Binding a helix and its flanking surface on a HIT family protein

How do you grip a surface that is greasy in some places and charged right beside them? That is the problem posed by our target, a HIT family protein from the Terrabacteria group. The site takes in a helix, a short stretch of strand and nearby loops, where aromatic rings, proline and leucine lie among acidic and basic side chains. A binder has to cover the nonpolar parts while leaving each charge either a partner or access to water.

Here is the target sequence: MKLTCIFCDYTAIPEQKIIFENDWCVFLQMPQDILEGSGVIIPKAHKETVFDLSEAEWKATYTLLEKVKPYLDSHFLPAGYSVGWNCYQVGGQSIPHAHLHVIPRYADEPFAGKGIRNWFKNEANRRPGQRAY

Our binder is an antibody Fv, and it starts out as follows: VH: QVQLQESGPGLVKPSETLSLTCTVSGFSVSFYLMHWVRQAPGKGLEWLGVTSYRGLTYYNTPFTSRLTISVDTSKNQFSLKLSSVTAADTAVYYCARLLIDVGVHWGQGTLVTVSS VL: EIVLTQSPDFQSVTPKEKVTITCRASQSVDRFLHWYQQKPDQSPKLLIKHVSKLESGIPSRFSGSGSGTDFTLTINSLEAEDAATYYCQQDLWLPITFGQGTKLEIK

Here is the predicted structure of the unmutated complex.
């Protein structure tokens, strides 16, 4: 157990709601303005990334997602979803405890229609230099 | 204090359009999903649909071709139009916010009779 | 669409007796099952949210239990003012659905 990991002690996070729980995983939702309804599915055990999940944890993640989608549909009426994992610091993972983002998307977003790859394919993200091969 | 109030004609002729407005006070319709539910005399509750100010709607299957729910955020109102009505559409119509964790609020209901 | 089936449809009951109303869902609704009371010429009133949590101001003689597909509303000692129609409602799945209702009358 990692004492500084907020997801290892998910019941102690202020204002965070536990919406669903099964034997291995929980779905957590934090009230927020911009990504309204956004939440994460996390394993209860400390696993750094999705690559470290056991088969049981992976199946439990899928089982929660089957409940999360209709819940978000019913309570937030989104127009779409972005769903994904960030792994390691370079992949954008700020908390080293595996978390599957489930992000409702809305038609009135200025960025509606822009998916996960949109930001990575920006010309500003071109790697500097050219290696000789 | 939260209040929802339905208004509109109490009598509508067959084949015409039933039109109702819900006037909301105590919260902004810009932040919540708003619902319409009806109840035919002596019958149970029937959910009609939901809308958000974002323009998204979901209509119950029997009503998808006849129902329009819309929001006017400047007046803090939302409305229901049901086209091609018959006697089967005679009911008390309720507007509601059905947000279990924040608050459930129903309008008083308004009876709409479909008759020649 | 989730069908909620209540039992019984109607019951005539004596004051002070225990009343049990059941609600069965055609598919799991998890804990997203709520109970309403409706008296004649009134709007529905939320009694119990999320299976078993009493809404503020609701008498403790009302209780709820169950999970998944099978749910129960209990009135432990019926009062005359409890004569009403009771509906279960789910909000996990769209469309939102209600049970057909259970009407309680006082003998």

Heavy chain residues carry the prefix H:, light chain residues carry L:, and target residues have no prefix. Numbering is sequential along each chain and follows no antibody scheme. All structures and outcomes here are computed, and none has been measured in an experiment.

In the starting model, the light chain lies across the helix and reaches the strand at I19 and F20. The heavy chain covers the end of the helix and the loop around L77, and extends toward D108. Each variant is made from the best design so far and compared with it.

We begin in CDR-H2 with H:L56A. The leucine here rests against L77, P78 and A79, just beyond the helix. This mutation is predicted to be very helpful. The alanine still touches L77 but gives up the other two residues, so the design improves while making less contact. Perhaps the leucine crowds this stretch of the target, and a methyl group lets the surrounding surfaces settle together. We carry H:A56 forward.

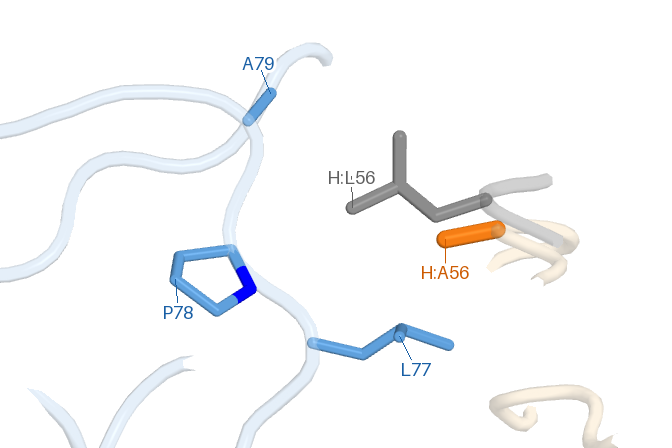
H:L56A is shown beside L77, P78 and A79, with the old side chain in gray, the new one in orange and the target's residues in blue. Throughout, dashed lines are the polar contacts of just the one model drawn; the description keeps to bonds found in a majority of the models.

Over in CDR-L1, L:R31G removes an arginine that donates a hydrogen bond to the backbone of I19. The prediction is that this is harmful, so the arginine stays. Glycine makes no lasting contact with the target, and although neighboring L:D30 now lies against K67, that does not make up the difference. The likely cost is the lost link to the strand, though glycine may also loosen the loop.

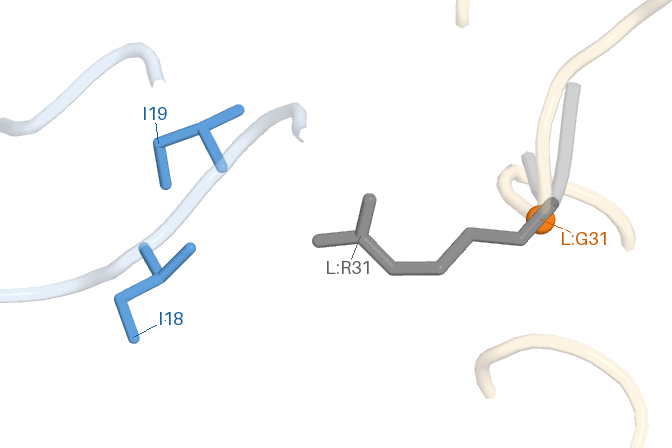
L:R31G is shown with target residues I18 and I19.

Now take L:R31K/L:W93S. It changes the same arginine, with its bond to I19, along with a CDR-L3 tryptophan that sits against P70 in the helix. The pair is predicted to be very harmful, and we keep neither. The antibody can no longer be placed reliably on the target, so there are no new contacts to read. Lysine preserves the charge but has less reach, and serine cannot cover a proline as a large ring does. Either could matter, and this variant cannot separate them.

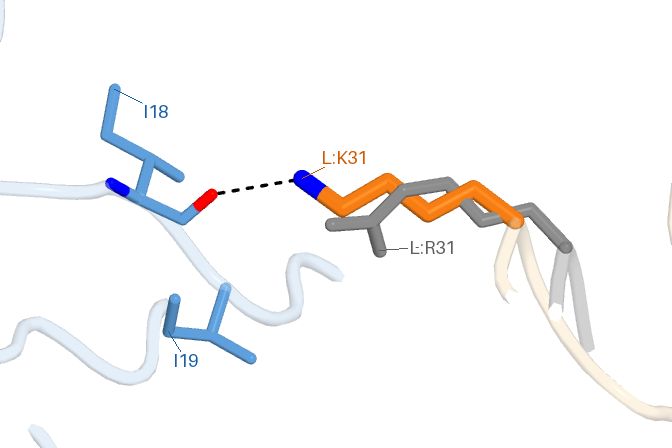
L:R31K, one mutation of the pair, is shown near I18 and I19.

In H:A56N/L:R31G, we replace the alanine touching L77 and again remove the arginine bonded to I19. This combination is predicted to be harmful and is set aside. The asparagine stays against L77 and forms hydrogen bonds to the backbone of L77 and P78. As before, the glycine loses touch with the target while L:D30 leans on K67. Since L:R31G is harmful by itself, we cannot blame the asparagine. We can say only that its new hydrogen bonds do not rescue the pair.

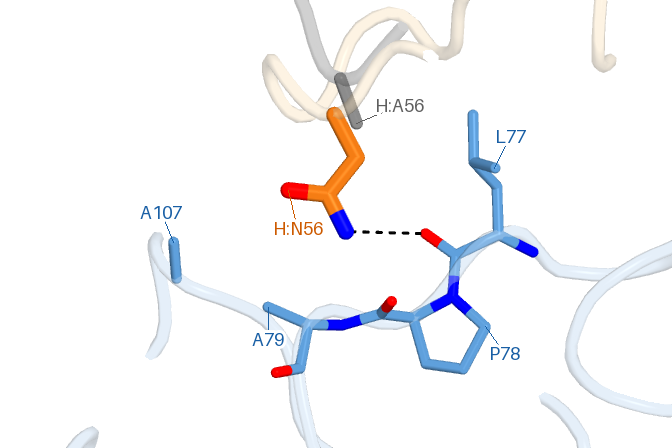
H:A56N is shown among L77, P78, A79 and A107.

What about H:Y58P? This CDR-H2 tyrosine only grazes L77. The mutation is predicted to be severely harmful, and the tyrosine stays. No dependable binding geometry emerges, and the loss of so faint a contact hardly explains that. A more plausible cause lies within the antibody, since proline restricts the backbone and removes an amide hydrogen, which could distort the segment supporting the loop.

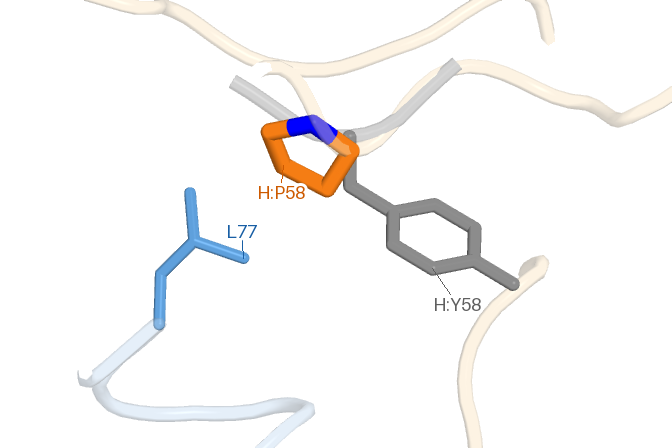
H:Y58P is shown near L77, with the variant laid onto the earlier design's pose.

The variant H:I100P/L:W93A changes a CDR-H3 isoleucine that has no stable contact with the target, together with the tryptophan on P70. Together they are predicted to be very harmful, and the variant is dropped. The new proline makes no stable contact either, and the alanine merely brushes P70 and S74. L:L92 gains a hydrogen bond from backbone to backbone with Y71, but L:D30 loses its salt bridge to K67 and L:D91 its hydrogen bond to H75. Removing the large ring may let the light chain slip, although the two mutations are not tested separately here.

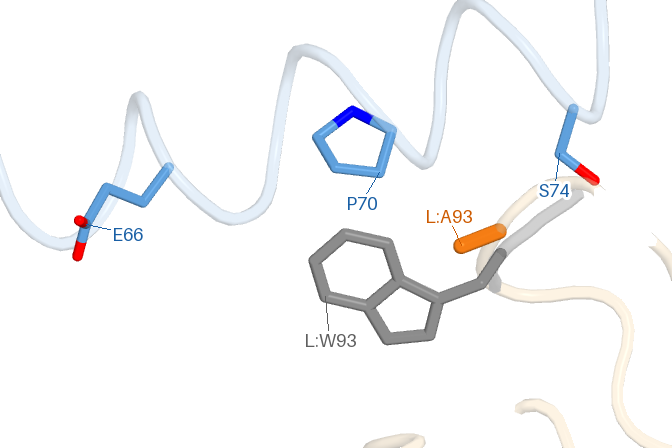
L:W93A is shown with E66, P70 and S74.

Back in CDR-H2, H:R54K exchanges one positive side chain for another. In the best design so far, the arginine lies against D108 and forms a salt bridge with it. The exchange is predicted to be strongly harmful, so we keep arginine. Lysine still touches D108, but the salt bridge disappears and the antibody shifts on the target. Charge alone seems insufficient. The flat guanidinium group of arginine probably meets this carboxylate at a distance and angle that lysine does not reproduce.

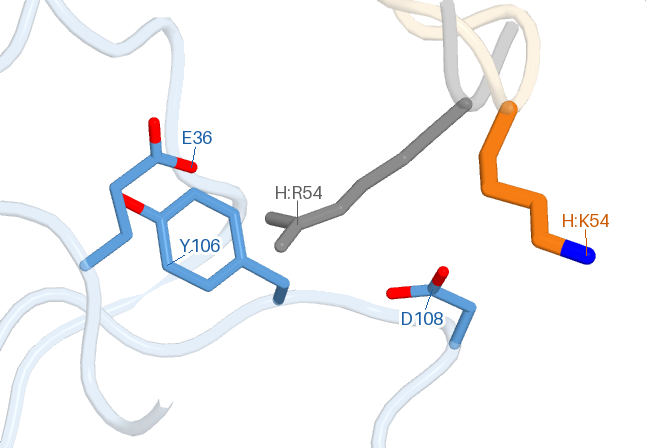
H:R54K is shown with E36, Y106 and D108.

With L:W93M, we change only the tryptophan that covers P70. Methionine is predicted to be very harmful here and is not kept. It does reach P70, but other light chain contacts come apart: L:D30 loses its salt bridge to K67, L:F32 leaves H75, and L:L92 leaves Y71. This suggests that the tryptophan helps position its neighbors, something a flexible side chain may fail to do even when it is hydrophobic.

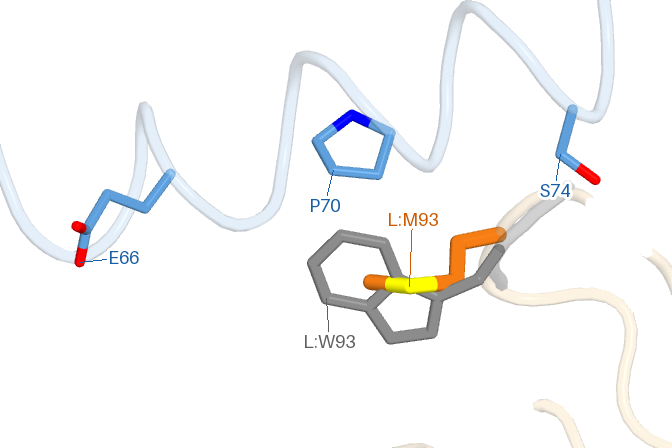
L:W93M is shown alongside E66, P70 and S74.

At the same position, L:W93F puts phenylalanine in place of the tryptophan against P70. This is predicted to be harmless, with about the same result as the best design so far, which stays as it is. The phenyl ring also rests on P70. Set beside methionine, it suggests that a flat, rigid face is what counts, in keeping with the common tendency of aromatic rings to stack against proline.

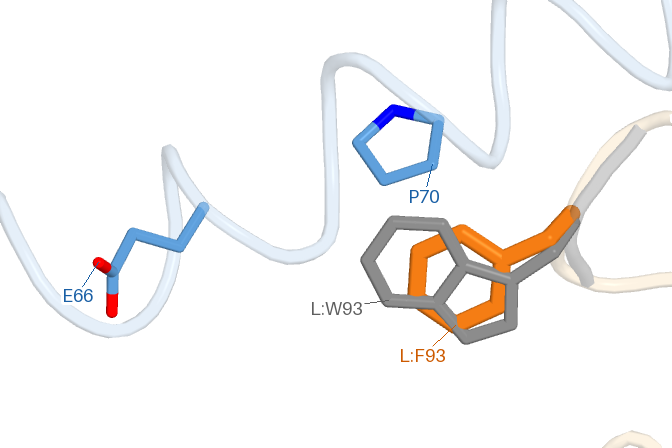
L:W93F is shown with E66 and P70.

Next comes H:A56L/L:D91L. The alanine touches L77, while the CDR-L3 aspartate lies against H75, hydrogen bonds to it, and uses its own backbone to bond to S74. The outcome is predicted to be harmful, and both residues stay as they were. The restored H:L56 again spans L77, P78 and A79, whereas L:L91 only skims S74 and H75. It is tempting to blame the missing hydrogen bonds, but we have already seen that leucine at heavy chain position 56 carries a large penalty. That alone could account for the result, so the effect of L:D91L remains open.

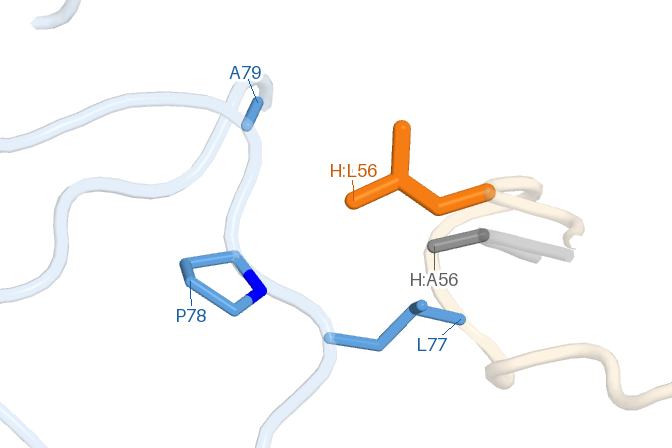
H:A56L is shown beside L77, P78 and A79.

Consider H:Y53R/L:D30Y. The CDR-H2 tyrosine makes glancing contact with E36, and the CDR-L1 aspartate sits against F20 while forming a salt bridge with K67. Changing both is predicted to be highly harmful, and neither is retained. The model yields no trustworthy arrangement of the complex. Losing the charge pair with K67 is one reasonable explanation, but the new arginine could contribute as well.

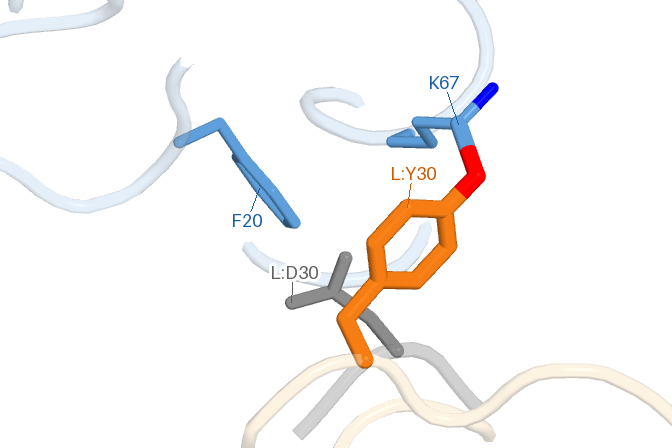
L:D30Y is shown with F20 and K67.

The single mutation L:D30L replaces that same aspartate, next to F20 and paired with K67, with a nonpolar side chain of similar shape. It is predicted to be very harmful, so aspartate stays. Once more, the antibody finds no convincing position on the target. Leucine might look like a natural neighbor for F20, but it offers nothing to the charge on K67. Both replacements at this position fit the inference that the carboxylate matters.

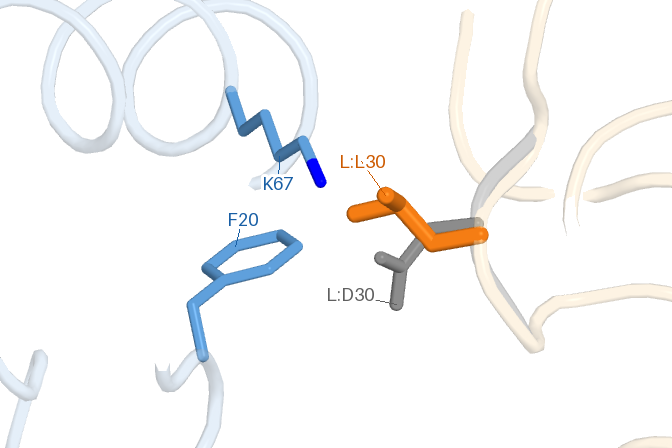
L:D30L is shown near F20 and K67, with the variant superimposed on the earlier design's pose.

In H:S30K/H:L99N, we change a serine in CDR-H1 and a leucine in CDR-H3, neither of which holds a contact with the target. This pair is predicted to be helpful, and both mutations join the best design so far. The lysine and asparagine make no persistent contact either, so the contacts do not explain the gain. An effect on loop shape or overall charge is possible, and we cannot credit either mutation alone.

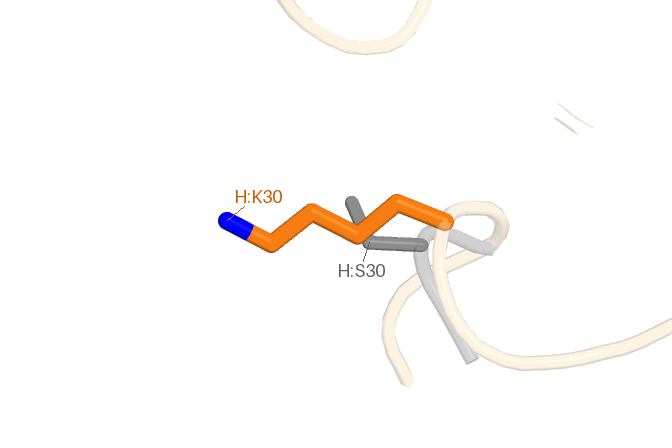
H:S30K is shown, with no target residue close enough to be drawn.

On that background we make H:Y53G/H:I100P. At this point neither the CDR-H2 tyrosine nor the CDR-H3 isoleucine is in steady touch with the target. The prediction is that the pair is helpful, and we keep both. Neither new residue engages the target. H:R54 keeps its salt bridge to D108, but gives up the one it had with E36 in the preceding design, along with its packing against Y106 and D108. These losses offer no clear reason for an improvement. Glycine frees a backbone and proline constrains it, so the loops may adopt more suitable shapes. Notice that H:I100P also appeared in the harmful pair with L:W93A, which now points more toward the missing tryptophan, although the backgrounds differ.

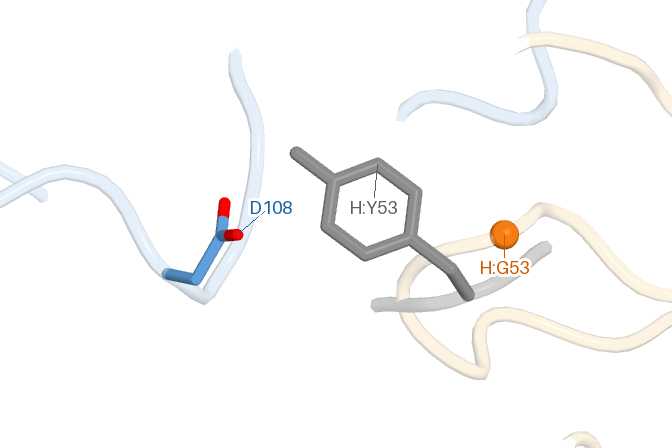
H:Y53G is shown with target residue D108.

The best design overall therefore carries H:S30K/H:Y53G/H:L56A/H:L99N/H:I100P, with the light chain unchanged. It is predicted to be far better than the start, and its interface is modelled with confidence.

Here is its sequence: VH: QVQLQESGPGLVKPSETLSLTCTVSGFSVKFYLMHWVRQAPGKGLEWLGVTSGRGATYYNTPFTSRLTISVDTSKNQFSLKLSSVTAADTAVYYCARLNPDVGVHWGQGTLVTVSS VL: EIVLTQSPDFQSVTPKEKVTITCRASQSVDRFLHWYQQKPDQSPKLLIKHVSKLESGIPSRFSGSGSGTDFTLTINSLEAEDAATYYCQQDLWLPITFGQGTKLEIK

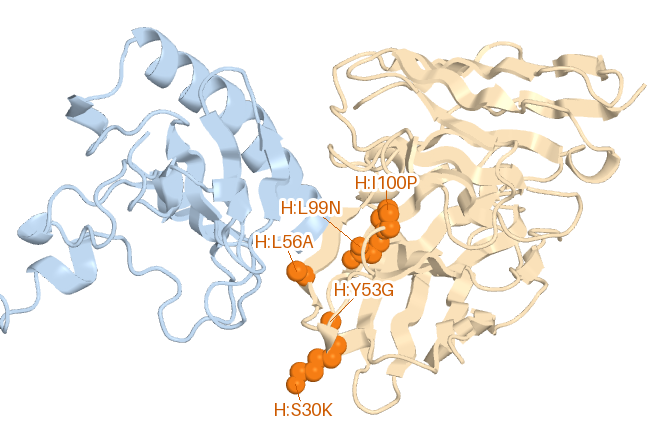
The whole final complex is shown with the target in pale blue, the binder in pale orange and the side chains that differ from the start as orange spheres.

So what does this target want from a binder? The predictions favor a nonpolar center, with L:F32 and L:L92 over F20 and Y71, H:L33 and H:V50 on L77, and L:L94 beside D73 and S74, though none of these positions is varied here. They favor an aromatic ring at light chain position 93 against P70, where tryptophan or phenylalanine serves. Around that center they favor specific polar partners: L:D30 for K67, L:R31 for the backbone of I19, and H:R54 for D108. The backbone of CDR-L3 adds hydrogen bonds to S74. Beside L77, heavy chain position 56 does much better with a small alanine than with leucine.

The predictions argue against proline at heavy chain position 58, against stripping the charged side chains from CDR-L1, and against assuming that lysine can stand in for the arginine at D108 or methionine for the ring at P70. With those contacts preserved, they leave room for gains at heavy chain loop positions that make no lasting contact with the target.